Researcher: The target is a Rieske protein from Actinomycetes, a family that carries a 2Fe-2S cluster and passes electrons. The binder is an antibody Fv, and each chain is numbered sequentially from its first residue.
Target sequence: MPLGWHDLCPLKDLPEGRPVARRLGYIQLFVLRQGDGVTVLADRCPHLAGPLHQGRLVMEDGEACVVCPWHSSTFRLADGSVKHGPATAPAPVFETRIRRDGTIQVRPGLT
Starting heavy and light chains: VH: QVQLVQSGAEVKKPGASVKVSCKASGYTPTNYFIHWVRQAPGQGLEYMGWIDTSDGDTNYAQKFQGRVTMTRDTSISTVYMEVRRLRSDDTAVYYCATLLDLGPVWGQGTLVTVSS VL: DIVMTQSPSSLSASVGDRVTITCRASQNIGNSLHWYQHEPGKAPKLLIYAADTLAGGVTSRFSGSGSGTDFTLTISTLQPEDFATYYCLQSYDLLRTFGGGTKVDIK

Structure prediction before any mutation:
């Protein structure tokens, strides 16, 4: 993905609290809206490319996480870090912002 | 773990202006909004508008267009909400808030009284 | 602006009663509807997120349901601490709107 901000989708296209997949070019993104907050990760689990958007959202030790539906690798939503294996690499994280017209933009995060 | 602390109560005459501050402390996200909400005595919560703290962009509810201005001072993590040409029906408690996911944060409220 | 019509505007109830409050949106807002509890002089408290998700630390006596345009907050067994004013809030637009509120008074 090129550096800089890219348009993803309107905020109103996202259900509250329910992750969805969105594509940006060739990259599939996990997208979760929670109010004014939008969490964006690479959707393909770093273990074996399981679709994270179909995973369960859980709270574990006060941390919001997603559990991959294939092998239960567990990632912290805040920074994509591994909570539980078998994955050993973090899920890539994207920065987000919401424009005045409601358009969500993303760019690669520095983690 | 963000906290919002607002300026103290104010008493104003009709026709004057009031400027309420809202200072954020603790951890703040890179890109977030401060929303302003008021409650007049005996009335419900009324949404006023938002300011994007990252670039200063604003949007106001239709009722407040032309009378409300929101600004920011990033050097002190503070936003301001100003209501001009005050009327007696602007008497209210004014709140600033972040409306992030399951953890919204509200300021303590600022009573503004408009009386002749 | 999206209009949120809340009913009833007030009700009287006894401890132990089941209380139901409704909110209707002027357009389809999906699940982008939240319920707040508010006492004057205090900050509003989030009860229900995204129509049906109980906020952290909130008793399970509160529940929410609905999607699209019609939404319901239910208090299964009213307790003394539940006498307050309740508001729905839509987040479908970045510009929010509250319902008119429902005051729950002791009978």
């Amino acid at each position: 993905m090129p550096l800089g901000w890219h348009d993803l989708c309107p905020l109103k296209d996202l259900p509250e609290g329910r992750p969805v997949a969105r594509r940006l070019g060739y990259i599939q993104l996990f997208v979760l809206r929670q109010g004014d907050g939008v969490t964006v990760l690479a959707d393909r689990c770093p273990h074996l490319a399981g679709p994270l958007h179909q995973g369960r959202l859980v709270m574990e030790d006060g941390e919001a996480c997603v559990v991959c539906p294939w092998h239960s690798s567990t990632f912290r939503l805040a920074d994509g870090s591994v909570k539980h294996g078998p994955a050993t690499a973090p899920a890539p994280v994207f920065e987000t912002r919401i424009r005045r017209d409601g358009t969500i933009q993303v760019r690669p995060g520095l983690t | 773990q963000v906290q919002l602390v607002q300026s103290g109560a104010e008493v104003k005459k009709p026709g004057a202006s009031v400027k309420v501050s809202c200072k954020a402390s603790g951890y703040t996200p890179t890109n977030y909004f401060i929303h302003w909400v008021r409650q007049a005595p005996g009335q419900g919560l009324e949404y006023m508008g938002w300011i994007d703290t990252s670039d200063g962009d604003t949007n106001y509810a239709q009722k407040f267009q032309g009378r409300v201005t929101m600004t920011r001072d990033t050097s002190i993590s503070t936003v301001y909400m100003e209501v001009r040409r005050l009327r007696s029906d602007d008497t209210a408690v004014y709140y600033c808030a972040t409306l992030l996911d399951l953890g919204p944060v509200w300021g303590q409220g600022t009573l503004v009284t408009v009386s002749s | 602006d999206i209009v949120m019509t809340q009913s009833p505007s007030s009700l009287s109830a006894s401890v132990g009663d089941r209380v139901t409050i409704t909110c209707r949106a002027s357009q389809n807002i999906g699940n982008s509807l939240h319920w707040y509890q508010h006492e004057p002089g205090k900050a509003p408290k989030l009860l229900i997120y995204a129509a049906d998700t109980l906020a952290g630390g909130v008793t399970s006596r509160f529940s929410g349901s609905g999607s699209g345009t019609d939404f319901t907050l239910t208090i299964s067994t009213l307790q003394p601490e539940d006498f307050a004013t309740y508001y729905c809030l839509q987040s479908y637009d970045l510009l929010r709107t509250f319902g008119g509120g429902t005051k729950v008074d002791i009978k």
What does the site look like?

Modeller: It is a charged patch. Target Glu16 and Asp36 supply negative charge, while target Lys12, Arg18, Arg33 and Arg100 surround them with positive charge. Target Leu11 and Ile98 add a little grease. The light chain mostly covers Glu16, Lys12 and Arg33, and the heavy chain covers Asp36 and Arg100. The structures are computed models, and whether each change strengthens or weakens binding is likewise a computed prediction that no experiment has confirmed.

Researcher: Start with heavy Phe33→Trp in CDR-H1 together with light Ser32→Ala in CDR-L1.

Modeller: This mutant is expected to be a stronger binder than the starting design, so both substitutions enter the reference. Heavy Trp33 rests on target Asp36 and Ile98, just as Phe33 did. Light Ala32 keeps only a slight touch on target Glu16. Trp's larger aromatic surface may help, but the contact lists don't separate the two changes.

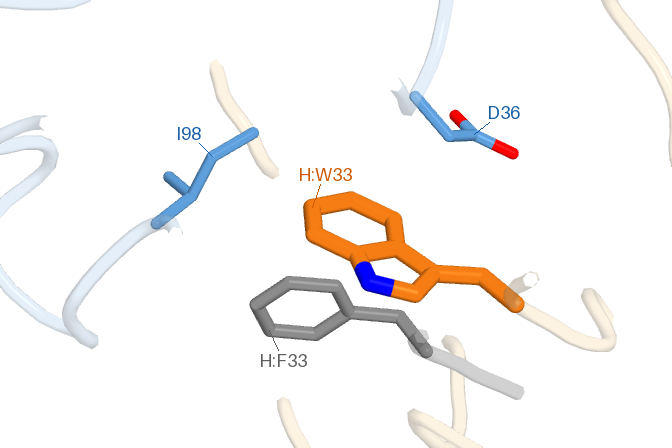
Heavy Phe33→Trp beside target Asp36 and Ile98, with the old side chain gray, the new one orange and the target blue. Throughout, dashed lines are the polar contacts of just the one model drawn; a bond that most other predictions lack is treated as absent in the text.

Researcher: Next, heavy Trp33→Asn in CDR-H1 with heavy Thr58→Asp in CDR-H2.

Modeller: Predicted affinity falls, and the reference stands. Asn33 still meets target Asp36 but loses Ile98. Asp58 keeps its backbone hydrogen bond to target Arg100 and adds a salt bridge. That extra charge pair apparently doesn't repay the loss, perhaps because a small polar side chain is a poor partner for Ile98.

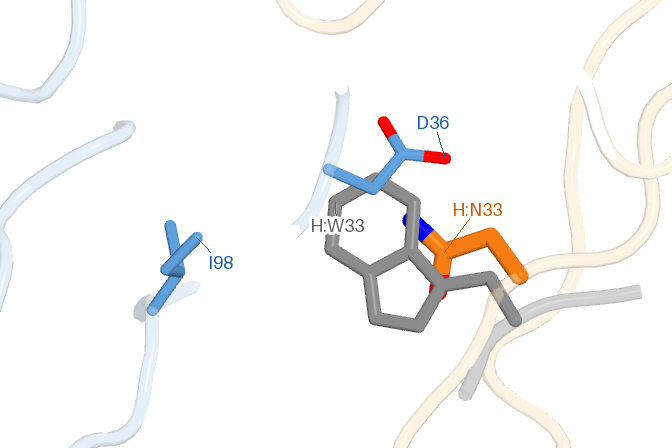
Heavy Trp33→Asn beside target Asp36 and Ile98.

Researcher: On the light chain, try Asp52→Glu in CDR-L2 and Ser91→Thr/Tyr92→Pro in CDR-L3.

Modeller: The modelled interface deteriorates badly, so nothing is kept. In the reference, Ser91 hydrogen-bonds to target Glu16 and, through its backbone, to Arg33, while Tyr92 lies against Lys12. Asp52 has only a slight touch on Arg18. None of the three replacements can be placed reliably. Proline's rigidity may disturb the loop, though the trio can't be untangled.

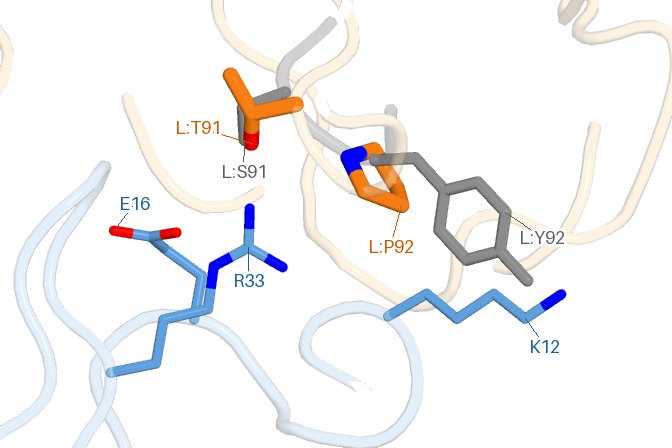
Light Ser91→Thr and Tyr92→Pro beside target Lys12, Glu16 and Arg33.

Researcher: What about heavy Trp33→Arg with light Asn31→Thr in CDR-L1 and light Tyr49→His in the framework?

Modeller: This mutant is expected to be a much weaker binder, and the reference is unchanged. Light Asn31 had covered target Pro15 and Glu16 and hydrogen-bonded to Glu16's backbone; light Tyr49 had also held Glu16. The model gives no trustworthy position for any new side chain. Even Arg33, whose charge could suit target Asp36, shows no dependable contact, so the cause stays open.

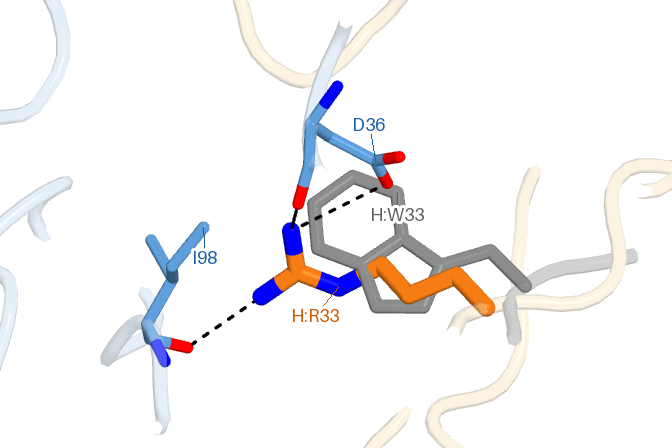
Heavy Trp33→Arg beside target Asp36 and Ile98.

Researcher: Now heavy Asn31→Ser in CDR-H1, heavy Leu100→Glu in CDR-H3 and light Ala50→Val in CDR-L2.

Modeller: It is far inferior by the score and is dropped. Heavy Asn31 made only a marginal contact with target Thr96, and heavy Leu100 had no steady one; light Ala50 sat against Glu16. The new positions are all uncertain. One possible reason is that Glu100 brings negative charge to a loop near target Asp36.

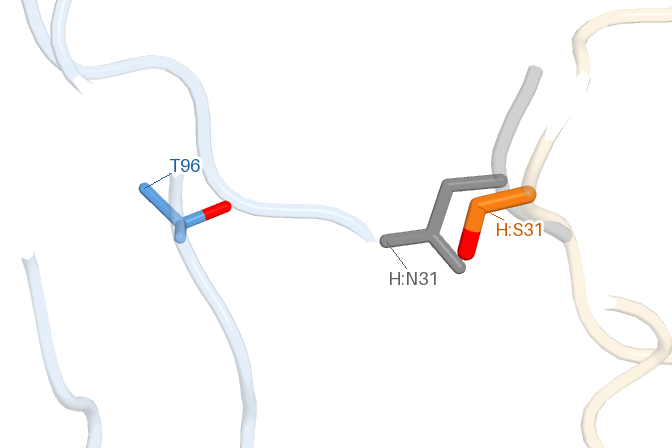
Heavy Asn31→Ser beside target Thr96.

Researcher: Consider heavy Asn59→Leu in CDR-H2, heavy Leu100→Tyr in CDR-H3 and light Ser91→His in CDR-L3.

Modeller: The combination is expected to hurt severely, and the reference holds. There are gains: heavy Tyr100 reaches target Asp36, and light His91 hydrogen-bonds to Arg33 through both side chain and backbone. But Ser91's hydrogen bond to Glu16 goes, and light His34 and Tyr49 lose their hold on Glu16 too. The bulkier His91 may crowd them out. Heavy Leu59 touches Arg100 as lightly as Asn59 did.

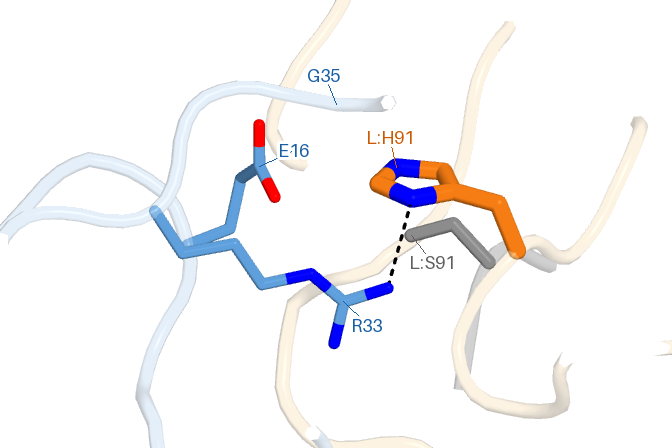
Light Ser91→His beside target Glu16, Arg33 and Gly35.

Researcher: Then Asn31→Asp in both heavy CDR-H1 and light CDR-L1, plus light Arg96→Tyr in CDR-L3.

Modeller: Predicted affinity falls steeply, and none of it is kept. Light Asn31 had been anchored at target Pro15 and Glu16, and light Arg96 paired with Asp36 despite lying near the like-charged Arg33. Heavy Asn31 contributed little. No replacement has a reliable placement. Light Asp31 would put negative charge beside Glu16, a plausible but unisolated penalty.

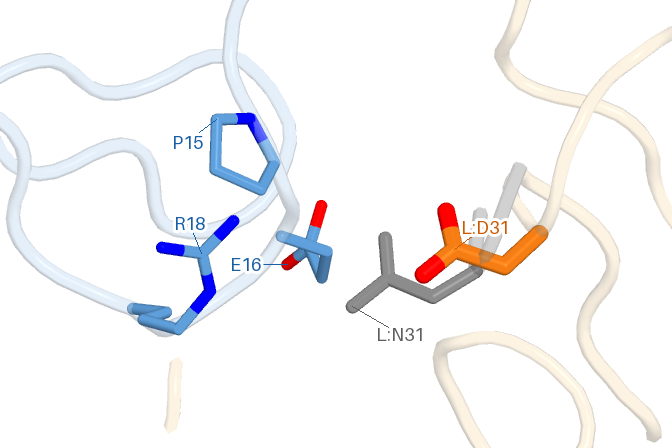
Light Asn31→Asp beside target Pro15, Glu16 and Arg18.

Researcher: Try heavy Thr98→Pro in CDR-H3 with light Ser91→Asp/Leu94→Gln in CDR-L3.

Modeller: The modelled interface again deteriorates sharply, leaving the reference as it was. Heavy Thr98 had only grazed target Asp36. Light Ser91 bonded to Glu16 and Arg33, and light Leu94 covered Arg100 and Gly102. The replacements can't be positioned with confidence; Asp91 may suffer from like charge near Glu16.

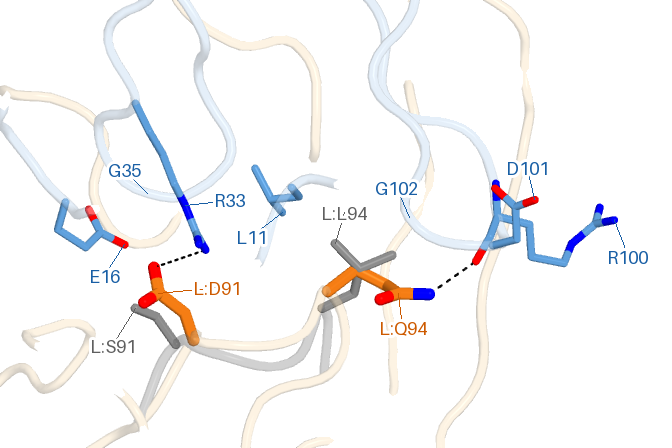
Light Ser91→Asp and Leu94→Gln beside target Glu16, Arg33, Arg100 and Gly102.

Researcher: Next come heavy Asn31→Lys in CDR-H1, heavy Asp101→Pro in CDR-H3 and light Arg96→Tyr in CDR-L3.

Modeller: This one is expected to help, and all three substitutions join the reference. Light Tyr96 gives up the salt bridge to target Asp36 but also removes like charge near Arg33, which may be the better bargain. Heavy Trp33 gains a backbone hydrogen bond to Asp36. Heavy Lys31 only brushes Thr96, and Pro101 has no steady target contact, so their shares are unclear.

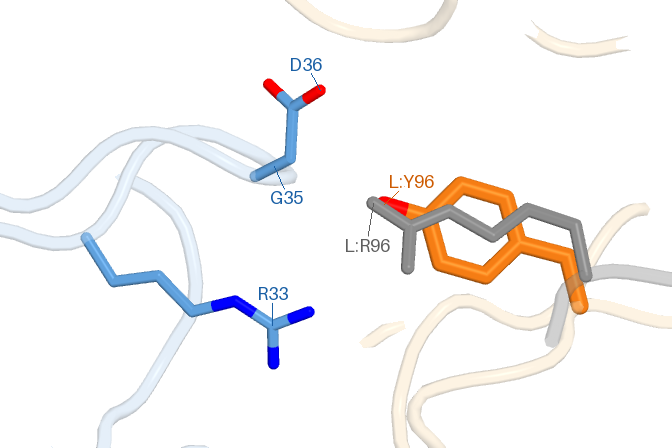
Light Arg96→Tyr beside target Arg33, Gly35 and Asp36.

Researcher: What do light His34→Lys in CDR-L1 and light Tyr92→Val/Tyr96→Gln in CDR-L3 do?

Modeller: Predicted affinity is essentially unchanged, so the reference is not replaced. Val92 still covers target Lys12 and gains a backbone hydrogen bond to Arg33, and light Asp93 now touches Lys12. Against that, Lys34 and Gln96 have no steady contacts, light Tyr49 lets go of Glu16, and heavy Trp33 loses its bond to Asp36. Gains and losses seem to offset.

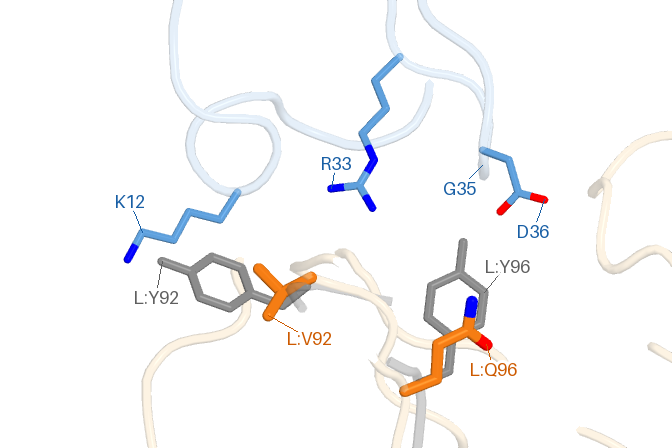
Light Tyr92→Val and Tyr96→Gln beside target Lys12, Arg33, Gly35 and Asp36.

Researcher: Now heavy Tyr32→Phe/Trp33→Leu in CDR-H1 and light Tyr49→Lys in the framework.

Modeller: This mutant is inferior by the score and is set aside. Heavy Leu33 keeps target Asp36 but loses Ile98 and the backbone hydrogen bond. Heavy Phe32 loses a marginal touch on Asp36. Light Lys49 abandons Glu16 and Gly17, despite a charge that could suit Glu16. New heavy CDR-H3 contacts with Gln34, Asp36 and Gly37 don't compensate; losing aromatic surface may be part of the reason.

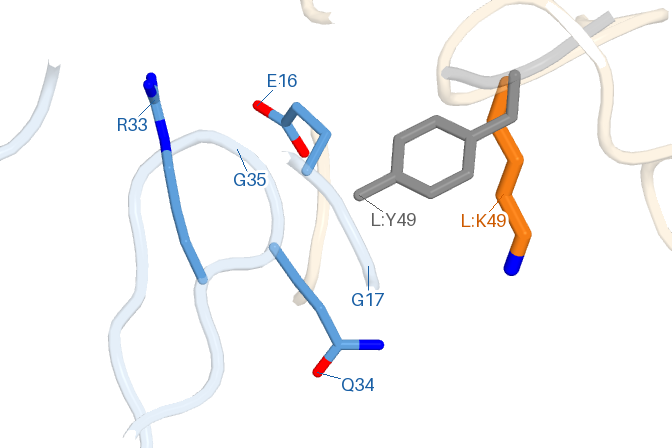
Light Tyr49→Lys beside target Glu16, Gly17, Gln34 and Gly35.

Researcher: Try larger groups: light Asn31→Trp in CDR-L1 and Leu94→Tyr in CDR-L3, along with light Tyr49→Gln.

Modeller: It is expected to be a weaker binder, and the reference remains. Trp31 shifts to target Arg18, giving up Pro15 and the hydrogen bond to Glu16's backbone. Gln49 also loses Glu16. Tyr94 covers Asp101 as well as Gly102, yet that doesn't rescue the mutant. Trp31 is probably too bulky to keep Asn31's place.

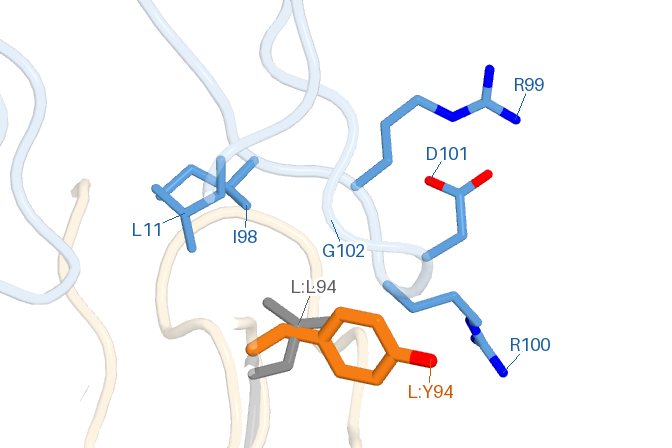
Light Leu94→Tyr beside target Arg100, Asp101 and Gly102.

Researcher: On the heavy chain, take Thr53→Pro in CDR-H2 and Leu100→Gln/Gly103→Thr in CDR-H3.

Modeller: The modelled interface improves, and all three substitutions are carried forward. Gln100 trades Leu100's contact with target Gly35 for a hydrogen bond to Asp36, a sensible match for a polar side chain. Heavy Pro101 and Leu102 now cover Gln34. Light Tyr49 loses its bonds to Glu16 and Gly17, evidently a tolerable cost. Pro53 and Thr103 have no steady target contacts.

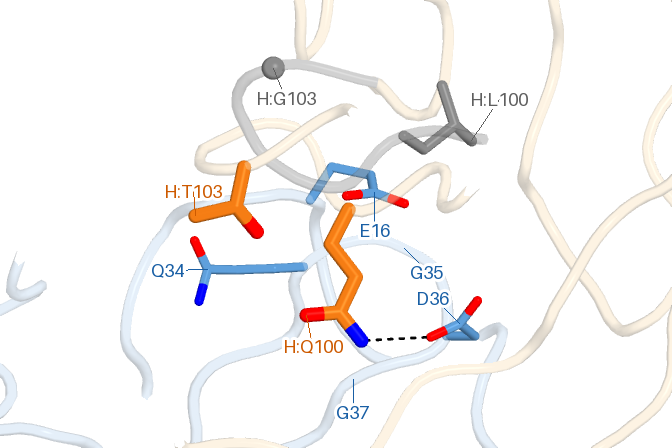
Heavy Leu100→Gln and Gly103→Thr beside target Gln34, Gly35, Asp36 and Gly37.

Researcher: Then light Asn31→Arg in CDR-L1 with light Tyr92→His in CDR-L3.

Modeller: Predicted affinity drops heavily, so the reference stays. Arg31 leaves target Pro15 and Glu16 for Arg18, where like charges probably repel. His92 still covers Lys12 but loses the backbone hydrogen bond to Arg33, and light Asp93 loses Lys12.

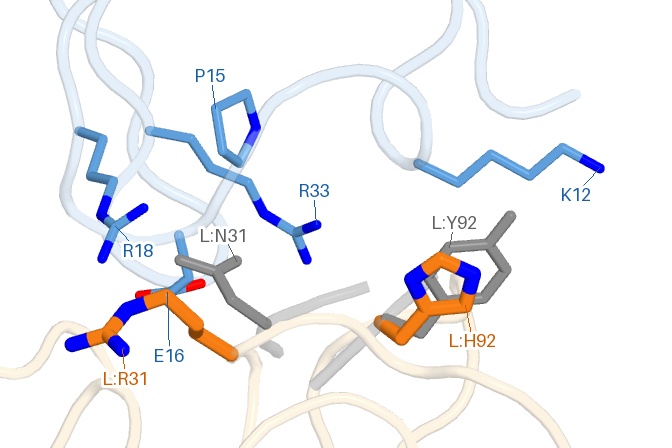
Light Asn31→Arg and Tyr92→His beside target Lys12, Glu16, Arg18 and Arg33.

Researcher: And heavy Tyr32→Ser in CDR-H1 with light Tyr92→Phe/Tyr96→Ser in CDR-L3?

Modeller: It is expected to hurt, and the reference is retained. Ser96 loses the hydrogen bond that Tyr96 made to target Asp36's backbone, perhaps because it is too short. Phe92 keeps Lys12 but not the backbone bond to Arg33, and light Asp93 lets go of Lys12. Heavy Ser32 touches Asp36 as faintly as Tyr32.

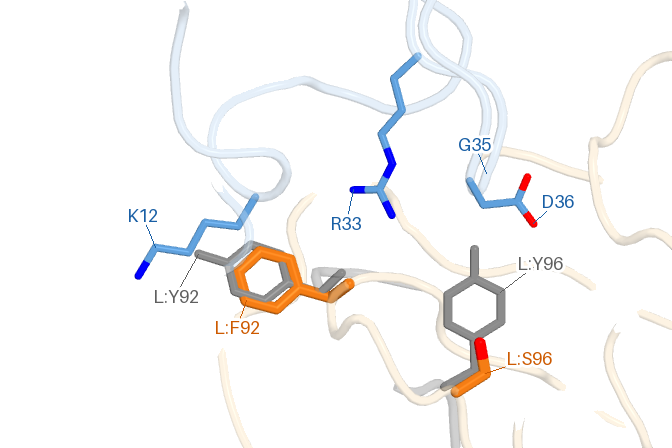
Light Tyr92→Phe and Tyr96→Ser beside target Lys12, Arg33, Gly35 and Asp36.

Researcher: Which design comes out best overall?

Modeller: The reference carrying heavy Asn31→Lys/Phe33→Trp/Thr53→Pro/Leu100→Gln/Asp101→Pro/Gly103→Thr and light Ser32→Ala/Arg96→Tyr. It is predicted to bind far more strongly than the starting design.
Final heavy and light chains: VH: QVQLVQSGAEVKKPGASVKVSCKASGYTPTKYWIHWVRQAPGQGLEYMGWIDPSDGDTNYAQKFQGRVTMTRDTSISTVYMEVRRLRSDDTAVYYCATLQPLTPVWGQGTLVTVSS VL: DIVMTQSPSSLSASVGDRVTITCRASQNIGNALHWYQHEPGKAPKLLIYAADTLAGGVTSRFSGSGSGTDFTLTISTLQPEDFATYYCLQSYDLLYTFGGGTKVDIK

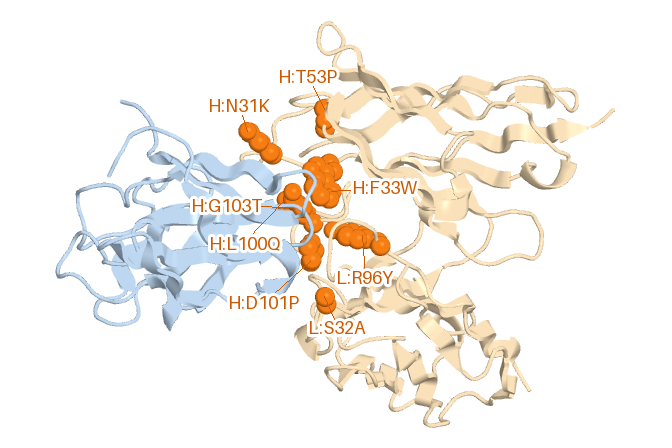
The whole final complex, with the target pale blue, the binder pale orange and the side chains that differ from the start shown as orange spheres.

Researcher: So what does this target want from a binder?

Modeller: The predictions favor a broad aromatic at heavy 33, over target Asp36 and Ile98; Asn, Arg and Leu all appear in weaker mutants. At heavy 100 they favor neutral, polar Gln, which can bond to Asp36, over Glu or Tyr.

On the light chain, they favor keeping Asn31 at Pro15 and Glu16, since Thr, Asp, Trp and Arg all come with losses. Small Ser91 serves Glu16 and Arg33 better than Thr, His or Asp. Tyr92 suits Lys12, though Val appears in a mutant that breaks even. Tyr96 looks better than Ser, while Gln is in that same break-even mutant. Leu94 is safer than Gln or Tyr.

What to avoid is negative charge near Glu16, positive charge near Arg18, and bulk where Asn31 or Ser91 fits. An added salt bridge is no guarantee either, as heavy Asp58 shows. Most substitutions were tested in groups, so these are leanings for each position, not isolated effects.